# A nanobody at the surface of a BrnT toxin

The starting design was a nanobody (VHH) modelled with all three CDRs against a BrnT family toxin from Phyllobacterium. All structures and outcomes here come from prediction, not from experiment.

Target: MSKFEWDEEKAKRNLRKHGVAFEILDQFEFDTAIEWIDDRYDYGEERIIATAFAGNKLYRLVYTMRGFAPRAISLREANRKEVDEYVRAKKQNMD

Starting nanobody: QVQLVESGGGLVQPGRSLRLSCAASGYTSPFVYMAWYRQAPGKQRELVASITTRGKANYADSVKGRFTISRDNGKNTVYLQMNSLKPEDTAVYYCNVMFRDYWGQGTQVTVSS

In silico complex, binder last:
């Protein structure tokens, strides 16, 4: 059972910017996610990028871990490249 | 399909050590976050330790200083070195990818005098 925490101000900004409420993370399908570490910058913490379905749409989540608790940073619908990457990764795992 | 298989459990006396292994198969790339959980009879499953592909580890307070999680990304294998075992460490131990809701059989650890 996944229980994300988040900054409410960031959640409001994410909704305005991307049209996506963080509450949809209750439906985020981690069992089929692809993930990697976001090392584009030194954030002072490890940030993880995960692509997975929530409902019938594919989303890109950026999150971090505070101890064992996950904290959402941003959430948006996956773009075309990210959809293609997800599909390719799943084909490689279907043997 | 990805499969995670735990091994290395057993019956040991208090103060002794065990090393658990978790072998993953059916994958194309390392999982970012791997974790060990445990569940004693009649209790909730609890997170024991986690580790990233970069080796950053975190531990439950009850095992900190006694248990060490490690991983070999080349083999996609995760280990739990359990030192100074206590009777309260008795449980079935499971490995998993962080937040995944699929569980295997686990490996039984029993610490008893």
């Amino acid at each position: 059972m996944s229980k994300f925490e988040w900054d409410e101000e960031k959640a409001k900004r994410n909704l305005r910017k991307h049209g996506v409420a963080f509450e949809i993370l209750d439906q985020f399908e981690f069992d089929t996610a692809i993930e990697w570490i976001d090392d584009r910058y030194d954030y002072g913490e490890e940030r993880i990028i995960a692509t997975a379905f929530a409902g019938n749409k594919l989303y890109r989540l950026v999150y971090t871990m505070r101890g064992f608790a996950p904290r959402a940073i941003s959430l948006r619908e996956a773009n075309r490249k990210e959809v293609d990457e997800y599909v390719r990764a799943k084909k490689q795992n279907m043997d | 399909q990805v499969q995670l298989v735990e091994s290395g459990g057993g019956l040991v006396q208090p103060g002794r050590s065990l090393r658990l292994s978790c072998a993953a198969s059916g994958y194309t790339s390392p999982f970012v976050y791997m974790a060990w959980y445990r569940q004693a009879p009649g209790k909730q499953r609890e997170l024991v330790a986690s580790i990233t592909t970069r080796g950053k580890a975190n531990y439950a307070d009850s095992v900190k200083g006694r248990f060490t999680i490690s991983r070999d990304n080349g083999k996609n294998t995760v280990y739990l070195q359990m030192n100074s075992l206590k009777p309260e460490d008795t449980a079935v131990y499971y490995c998993n990818v962080m937040f995944r809701d699929y569980w295997g059989q686990g490996t039984q650890v029993t610490v008893s005098s």

Numbering is sequential along each chain, not by an antibody scheme. In CDR1, V32 lay against the target's strand residues E35, W36, I37 and I48, with Y33 beside it on target I48 and M65. CDR2 reached the target's acidic E46 and D39 and its loop at G67 and F68. In CDR3, F99 sat among target F30, Y63, M65 and P70, while the backbone of D101 hydrogen-bonded to target D31. Each trial was compared with the parent, the best design up to that point.

## CDR3 and the loop at target F30 and D31

Trial 1, Y59→R + D101→W, gave a large predicted loss. Y59 had grazed target F68 and D101 had held target D31, but the variant could not be placed reliably, so its contacts offered no explanation.

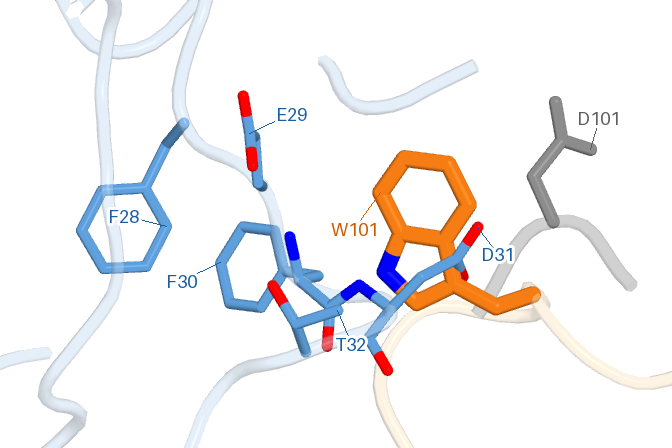
D101→W near target F30, D31 and T32, with the variant laid onto the parent's pose, the old side chain gray, the new one orange and target residues blue. Throughout, dashed lines are the polar contacts of just the one model drawn; the description keeps to bonds found in a majority of the models.

With P30→S + D101→S in trial 2, the modelled interaction got stronger. S101 kept the backbone hydrogen bond to target D31 and added one from its side chain, plausibly a better match than one carboxylate beside another. S30 brushed target E35 and W36, where proline had made no steady contact. Both changes were carried forward.

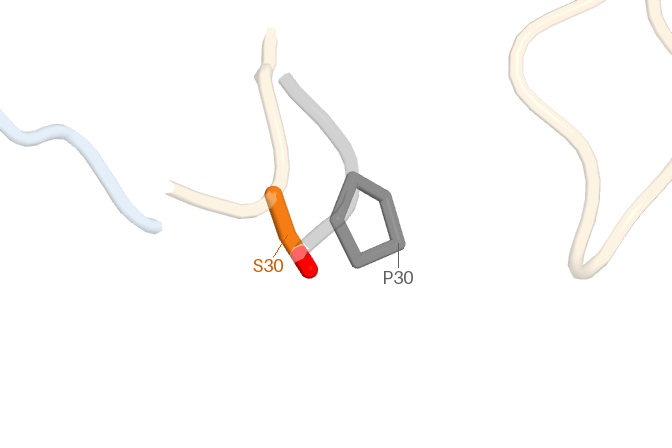
P30→S, with no target residue close enough to be drawn.

Trial 3 combined F31→V + T53→I + F99→P, for a large predicted loss. Proline at 99 kept target F30 but gave up Y63, M65 and P70, probably because it could not fill that hydrophobic patch. V31 lost a faint contact with target E35, and although I53 settled against target I37, K56 and N58 let go of the target.

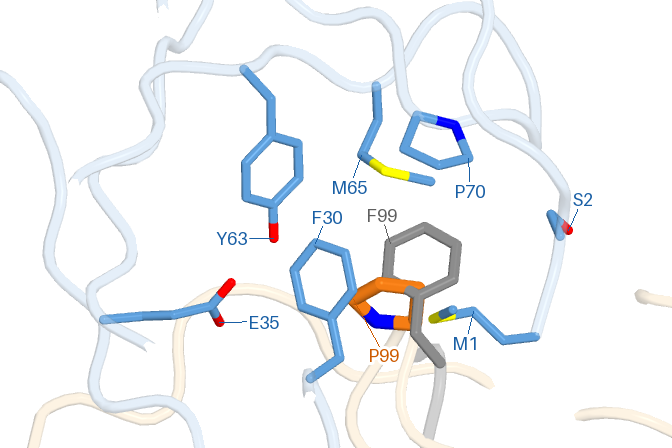
F99→P with target F30, Y63, M65 and P70.

## CDR2, CDR1 and the surface around target E46

Trial 4, S50→Y + T52→N + V97→K, produced a predicted gain. Where serine had reached only target F68, Y50 also covered M65 and G67 and hydrogen-bonded to the G67 backbone. N52 preserved the hydrogen bond to target E46, and K97 formed a salt bridge with target E35. The unchanged Y33 gained a hydrogen bond to target E46 and contact with Y63. No single change could be credited, and all three entered the parent.

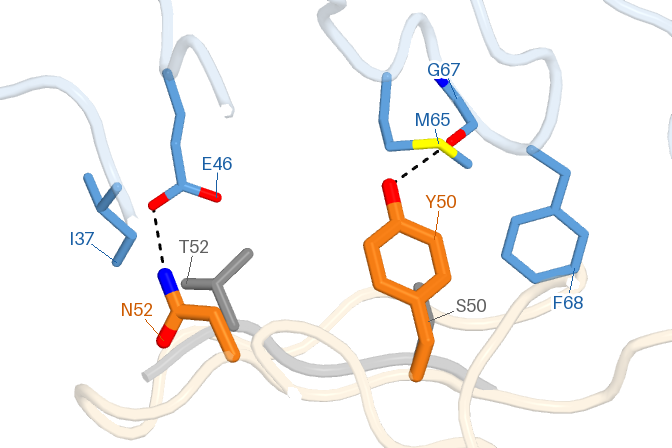
S50→Y + T52→N with target E46, M65, G67 and F68.

The modelled interaction weakened in trial 5, V32→I + Y33→F + R54→P. I32 met the same residues as valine. F33 kept its ring contacts but had no hydroxyl for target E46, and P54 stayed on target I37 without the salt bridge to D39. Leaving those acids with fewer polar partners was the likely cost.

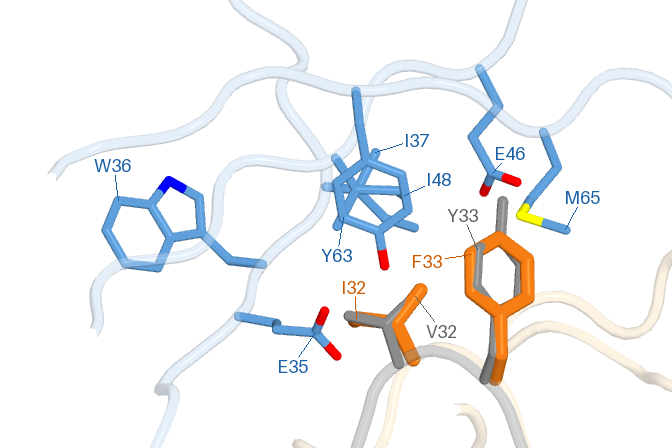
V32→I + Y33→F with target W36, I37, E46, I48 and Y63.

In trial 6, S29→G + Y50→S brought a predicted loss. Position 29 made no steady contact either way, while S50 retained only target F68. Y33 and N52 both lost their hydrogen bonds to target E46, although T53 picked one up, so the disturbance extended beyond the missing ring.

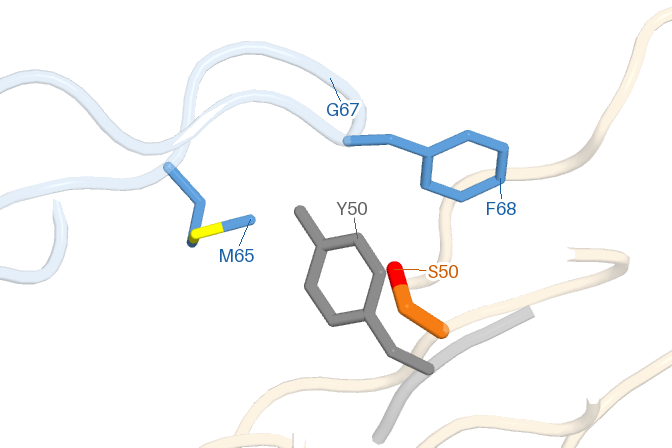
Y50→S with target M65, G67 and F68.

N52→K + N58→Y, in trial 7, weakened the modelled interaction. Lysine might have been expected to suit target E46, but it lay against it with neither a salt bridge nor asparagine's hydrogen bond. Y58 made fuller contact with target F68, yet R54 came away from target I37 and D39.

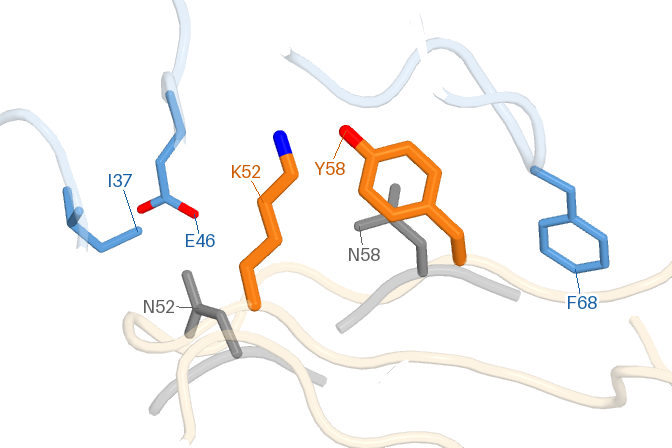
N52→K + N58→Y with target I37, E46 and F68.

Trial 8 made Y50→K + Y59→R + Y102→S, and the predicted loss was large. K50 kept much of tyrosine's footprint, including the hydrogen bond to target G67, but put a charge beside the nonpolar M65 and F68. R59, like the tyrosine before it, only skimmed target F68, and S102 nearly lost target D31. These modest shifts did not fully explain the size of the loss.

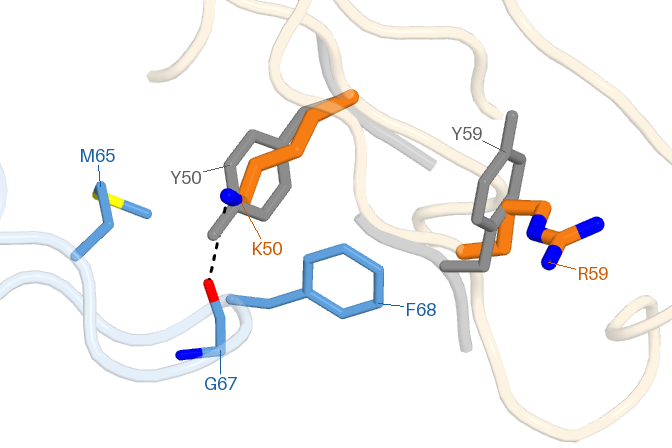
Y50→K + Y59→R with target M65, G67 and F68.

The modelled interaction became much weaker with Y33→D + Y50→F + S101→R in trial 9. D33 gave up the ring's contacts with target I48, Y63 and M65 and placed a negative charge near E46, a likely source of repulsion. F50 lacked the hydrogen bond to target G67, and N52 and R54 lost their acidic partners. A new salt bridge from R101 to target D31 did not make up the difference.

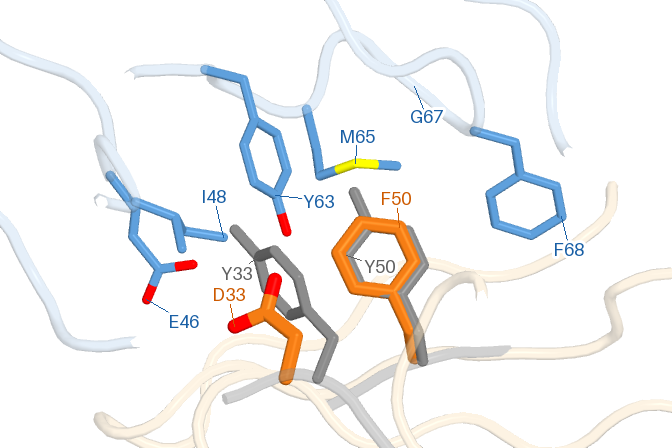
Y33→D + Y50→F with target E46, I48, Y63, M65 and F68.

## The strand at target E35 and the neighbouring hydrophobic patch

Trial 10, V32→Y + F99→V, led to a large predicted loss. Y32 hydrogen-bonded to target E46 but left E35 and W36. V99 kept target F30 and touched S2, while losing F4, Y63 and P70. Size seemed mismatched at both sites, with a ring in valine's place on the strand and a short branch where a ring had fitted.

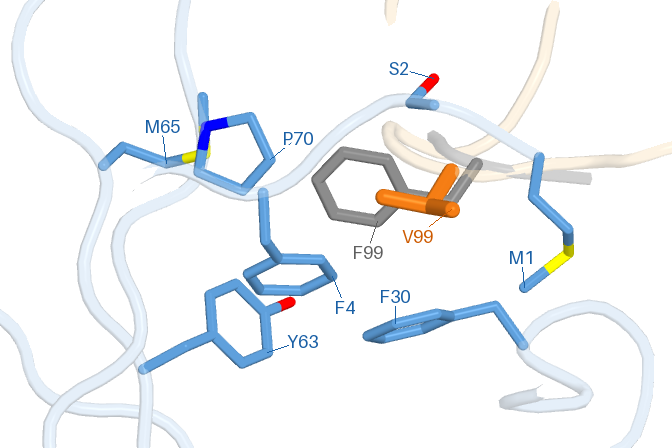
F99→V with target F4, F30, Y63 and P70.

For trial 11 the changes were V32→F + Y50→D + N58→V, and the modelled interaction got much weaker. F32 lost target W36, and D50 kept only target F68, setting a carboxylate against a nonpolar ring. V58 gained contact with target G67 and F68, but Y33 slipped off target Y63 and R54 off I37.

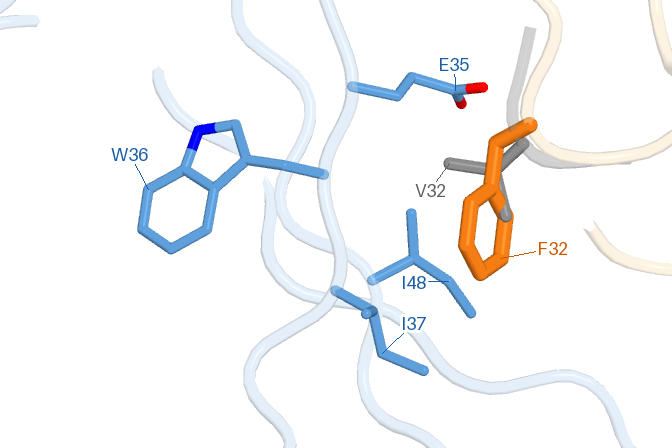
V32→F with target E35, W36, I37 and I48.

V32→D + R54→Y + Y102→M left the predicted interaction about the same in trial 12. D32 made no steady contact, Y54 lost the salt bridge to target D39, and M102 only grazed target D31. However, the binder's F31 moved onto target W36, I37 and E46, and may have stood in for valine. The parent was kept.

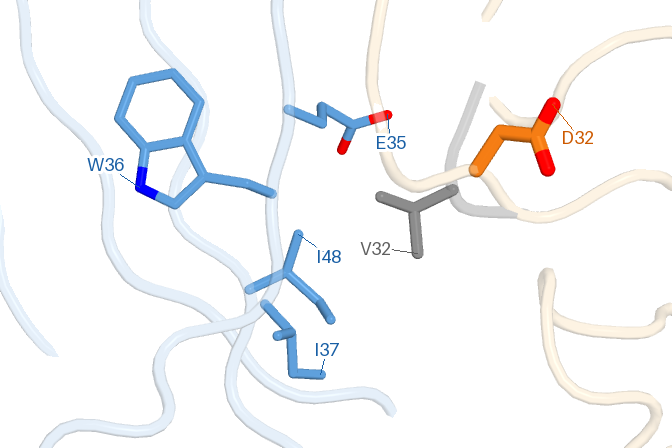
V32→D with target E35, W36, I37 and I48.

## The loop at target G67 and F68, and the flanking contacts

Trial 13, Y50→L + Y102→N, made no appreciable predicted difference. L50 held only target F68, and N102 had little contact with target D31. N58 moved against target G67, perhaps covering some of what tyrosine had vacated. Neither change was retained.

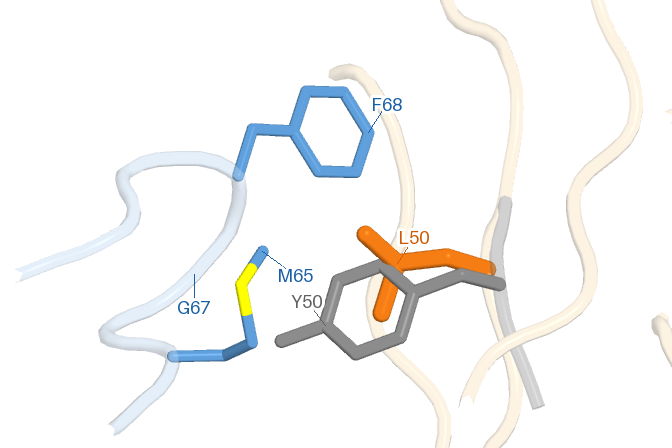
Y50→L with target M65, G67 and F68.

With S30→N + Y50→S in trial 14, the modelled interaction stayed about level. Serine again reached only target F68, but N30 met target I34, K56 formed a salt bridge with target E46, and N58 touched target G67. Those contacts may explain why the same serine cost less than in trial 6. The parent stood.

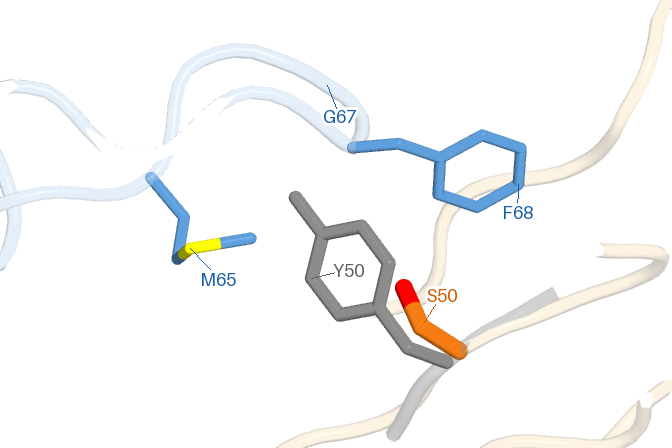
Y50→S alongside target M65, G67 and F68.

A large predicted loss followed V32→T + F99→V in trial 15. T32 kept valine's contacts and added a hydrogen bond to target E35, and V99 still reached target F30, Y63 and P70, though not F4. But the pose shifted, Y33 left target Y63, and K97 lost its salt bridge. Valine may have been too short to reach the patch without moving the binder.

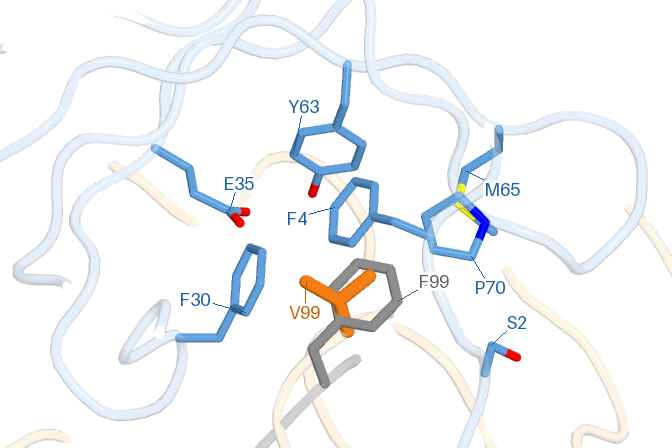
F99→V with target F4, F30, E35, Y63 and P70.

Trial 16, R54→W + N58→I + S101→Y, weakened the modelled interaction greatly. W54 stayed on target I37 but could not pair with D39, and Y101 kept the backbone bond to target D31 while losing the side-chain one. I58 rested on target F68. Exchanging polar bonds for bulk appeared to be a poor trade here.

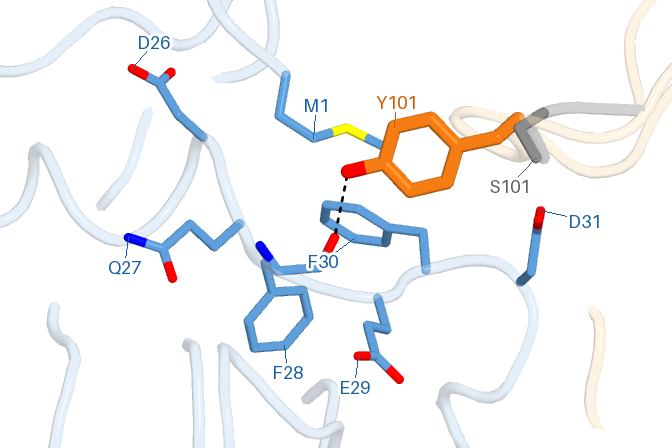
S101→Y with target F28, E29, F30 and D31.

In trial 17, Y50→P + Y102→F resulted in a predicted loss. F102 lay against target D31 as tyrosine had. P50 lost target M65 and G67 and may have strained the binder's strand, making it the likelier cause.

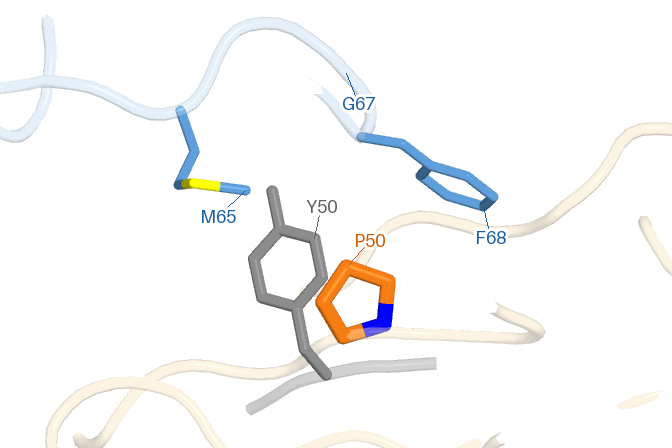
Y50→P with target M65, G67 and F68.

N58→D + K97→V, in trial 18, strengthened the modelled interaction. D58 sat more fully against target F68, while V97, the starting residue, gave up the salt bridge to target E35. Neither obviously explained the gain. It may have come through CDR1, where S29 now touched target I34 and hydrogen-bonded to K90, and the T28 backbone bonded to target N93. Both changes were carried forward.

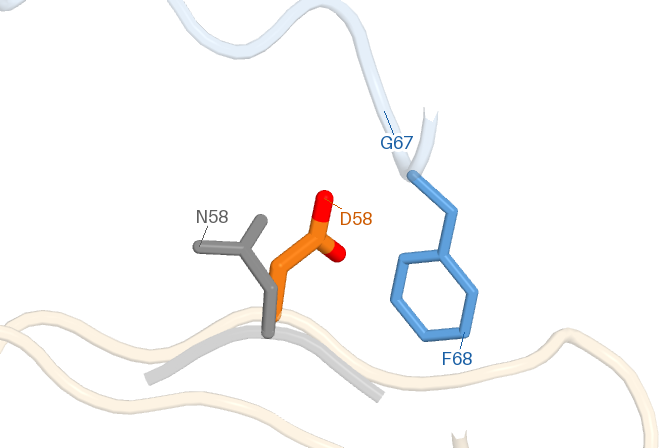
N58→D with target G67 and F68.

Trial 19, S29→G + F31→Y, left the predicted interaction essentially unchanged. G29 exchanged serine's contacts with target I34 and K90 for a backbone hydrogen bond to N93, and T28 took over K90. Y31, like phenylalanine, only brushed target E35. Neither change was kept.

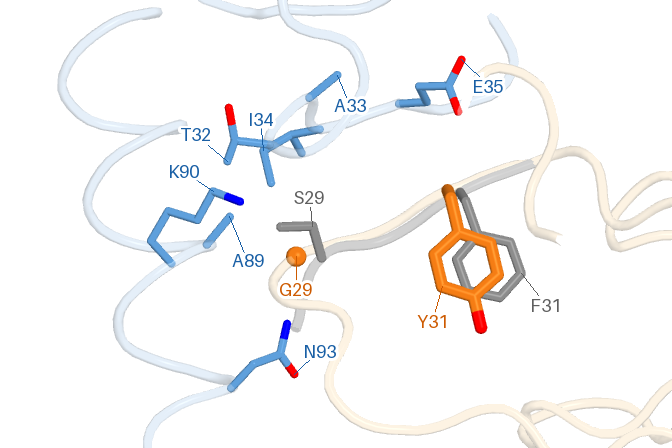
S29→G + F31→Y with target I34, E35, K90 and N93.

## The assembled interface

The best design came from trial 18 and differed from the start by P30→S + S50→Y + T52→N + N58→D + D101→S. Together these gave a large predicted gain and a confidently modelled interface.

Final nanobody: QVQLVESGGGLVQPGRSLRLSCAASGYTSSFVYMAWYRQAPGKQRELVAYINTRGKADYADSVKGRFTISRDNGKNTVYLQMNSLKPEDTAVYYCNVMFRSYWGQGTQVTVSS

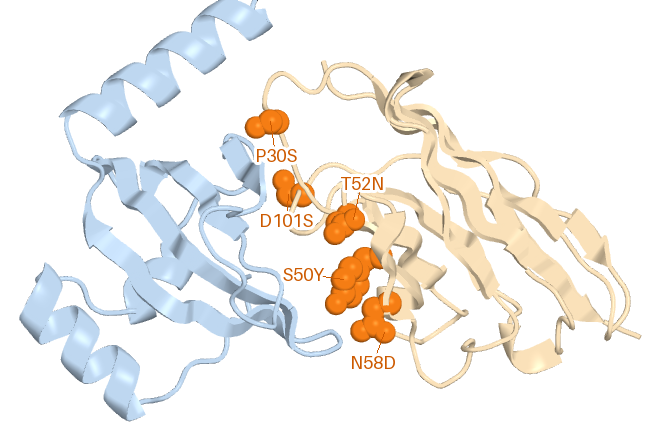
The final complex, with the target pale blue, the binder pale orange and side chains that differ from the start as orange spheres.

Because changes always came in groups, the preferences at single positions were inferences. The predictions favored an aromatic core, with F99 on target F30, Y63 and P70, and Y33 on target I48, Y63 and M65 with its hydroxyl toward E46. Every variant that replaced either lost ground. Valine suited the strand at position 32, and its only replacement without a predicted loss coincided with F31 moving in. Tyrosine at 50 covered the loop at target F68 best, though leucine or serine could be tolerated when neighbours gained contacts.

Around that core, the predictions favored polar partners for the target's acids: N52 for E46, R54 for D39, and a small S101 for D31. T28, S29 and S30 added hydrogen bonds to target N93, K90 and E35. The pairing of D58 and V97 was favored even at the cost of a salt bridge. The choices to avoid, on these predictions, were a smaller side chain at 99, an acid at 33, a ring at 32, a charge or proline at 50, arginine at 59 and bulk at 101.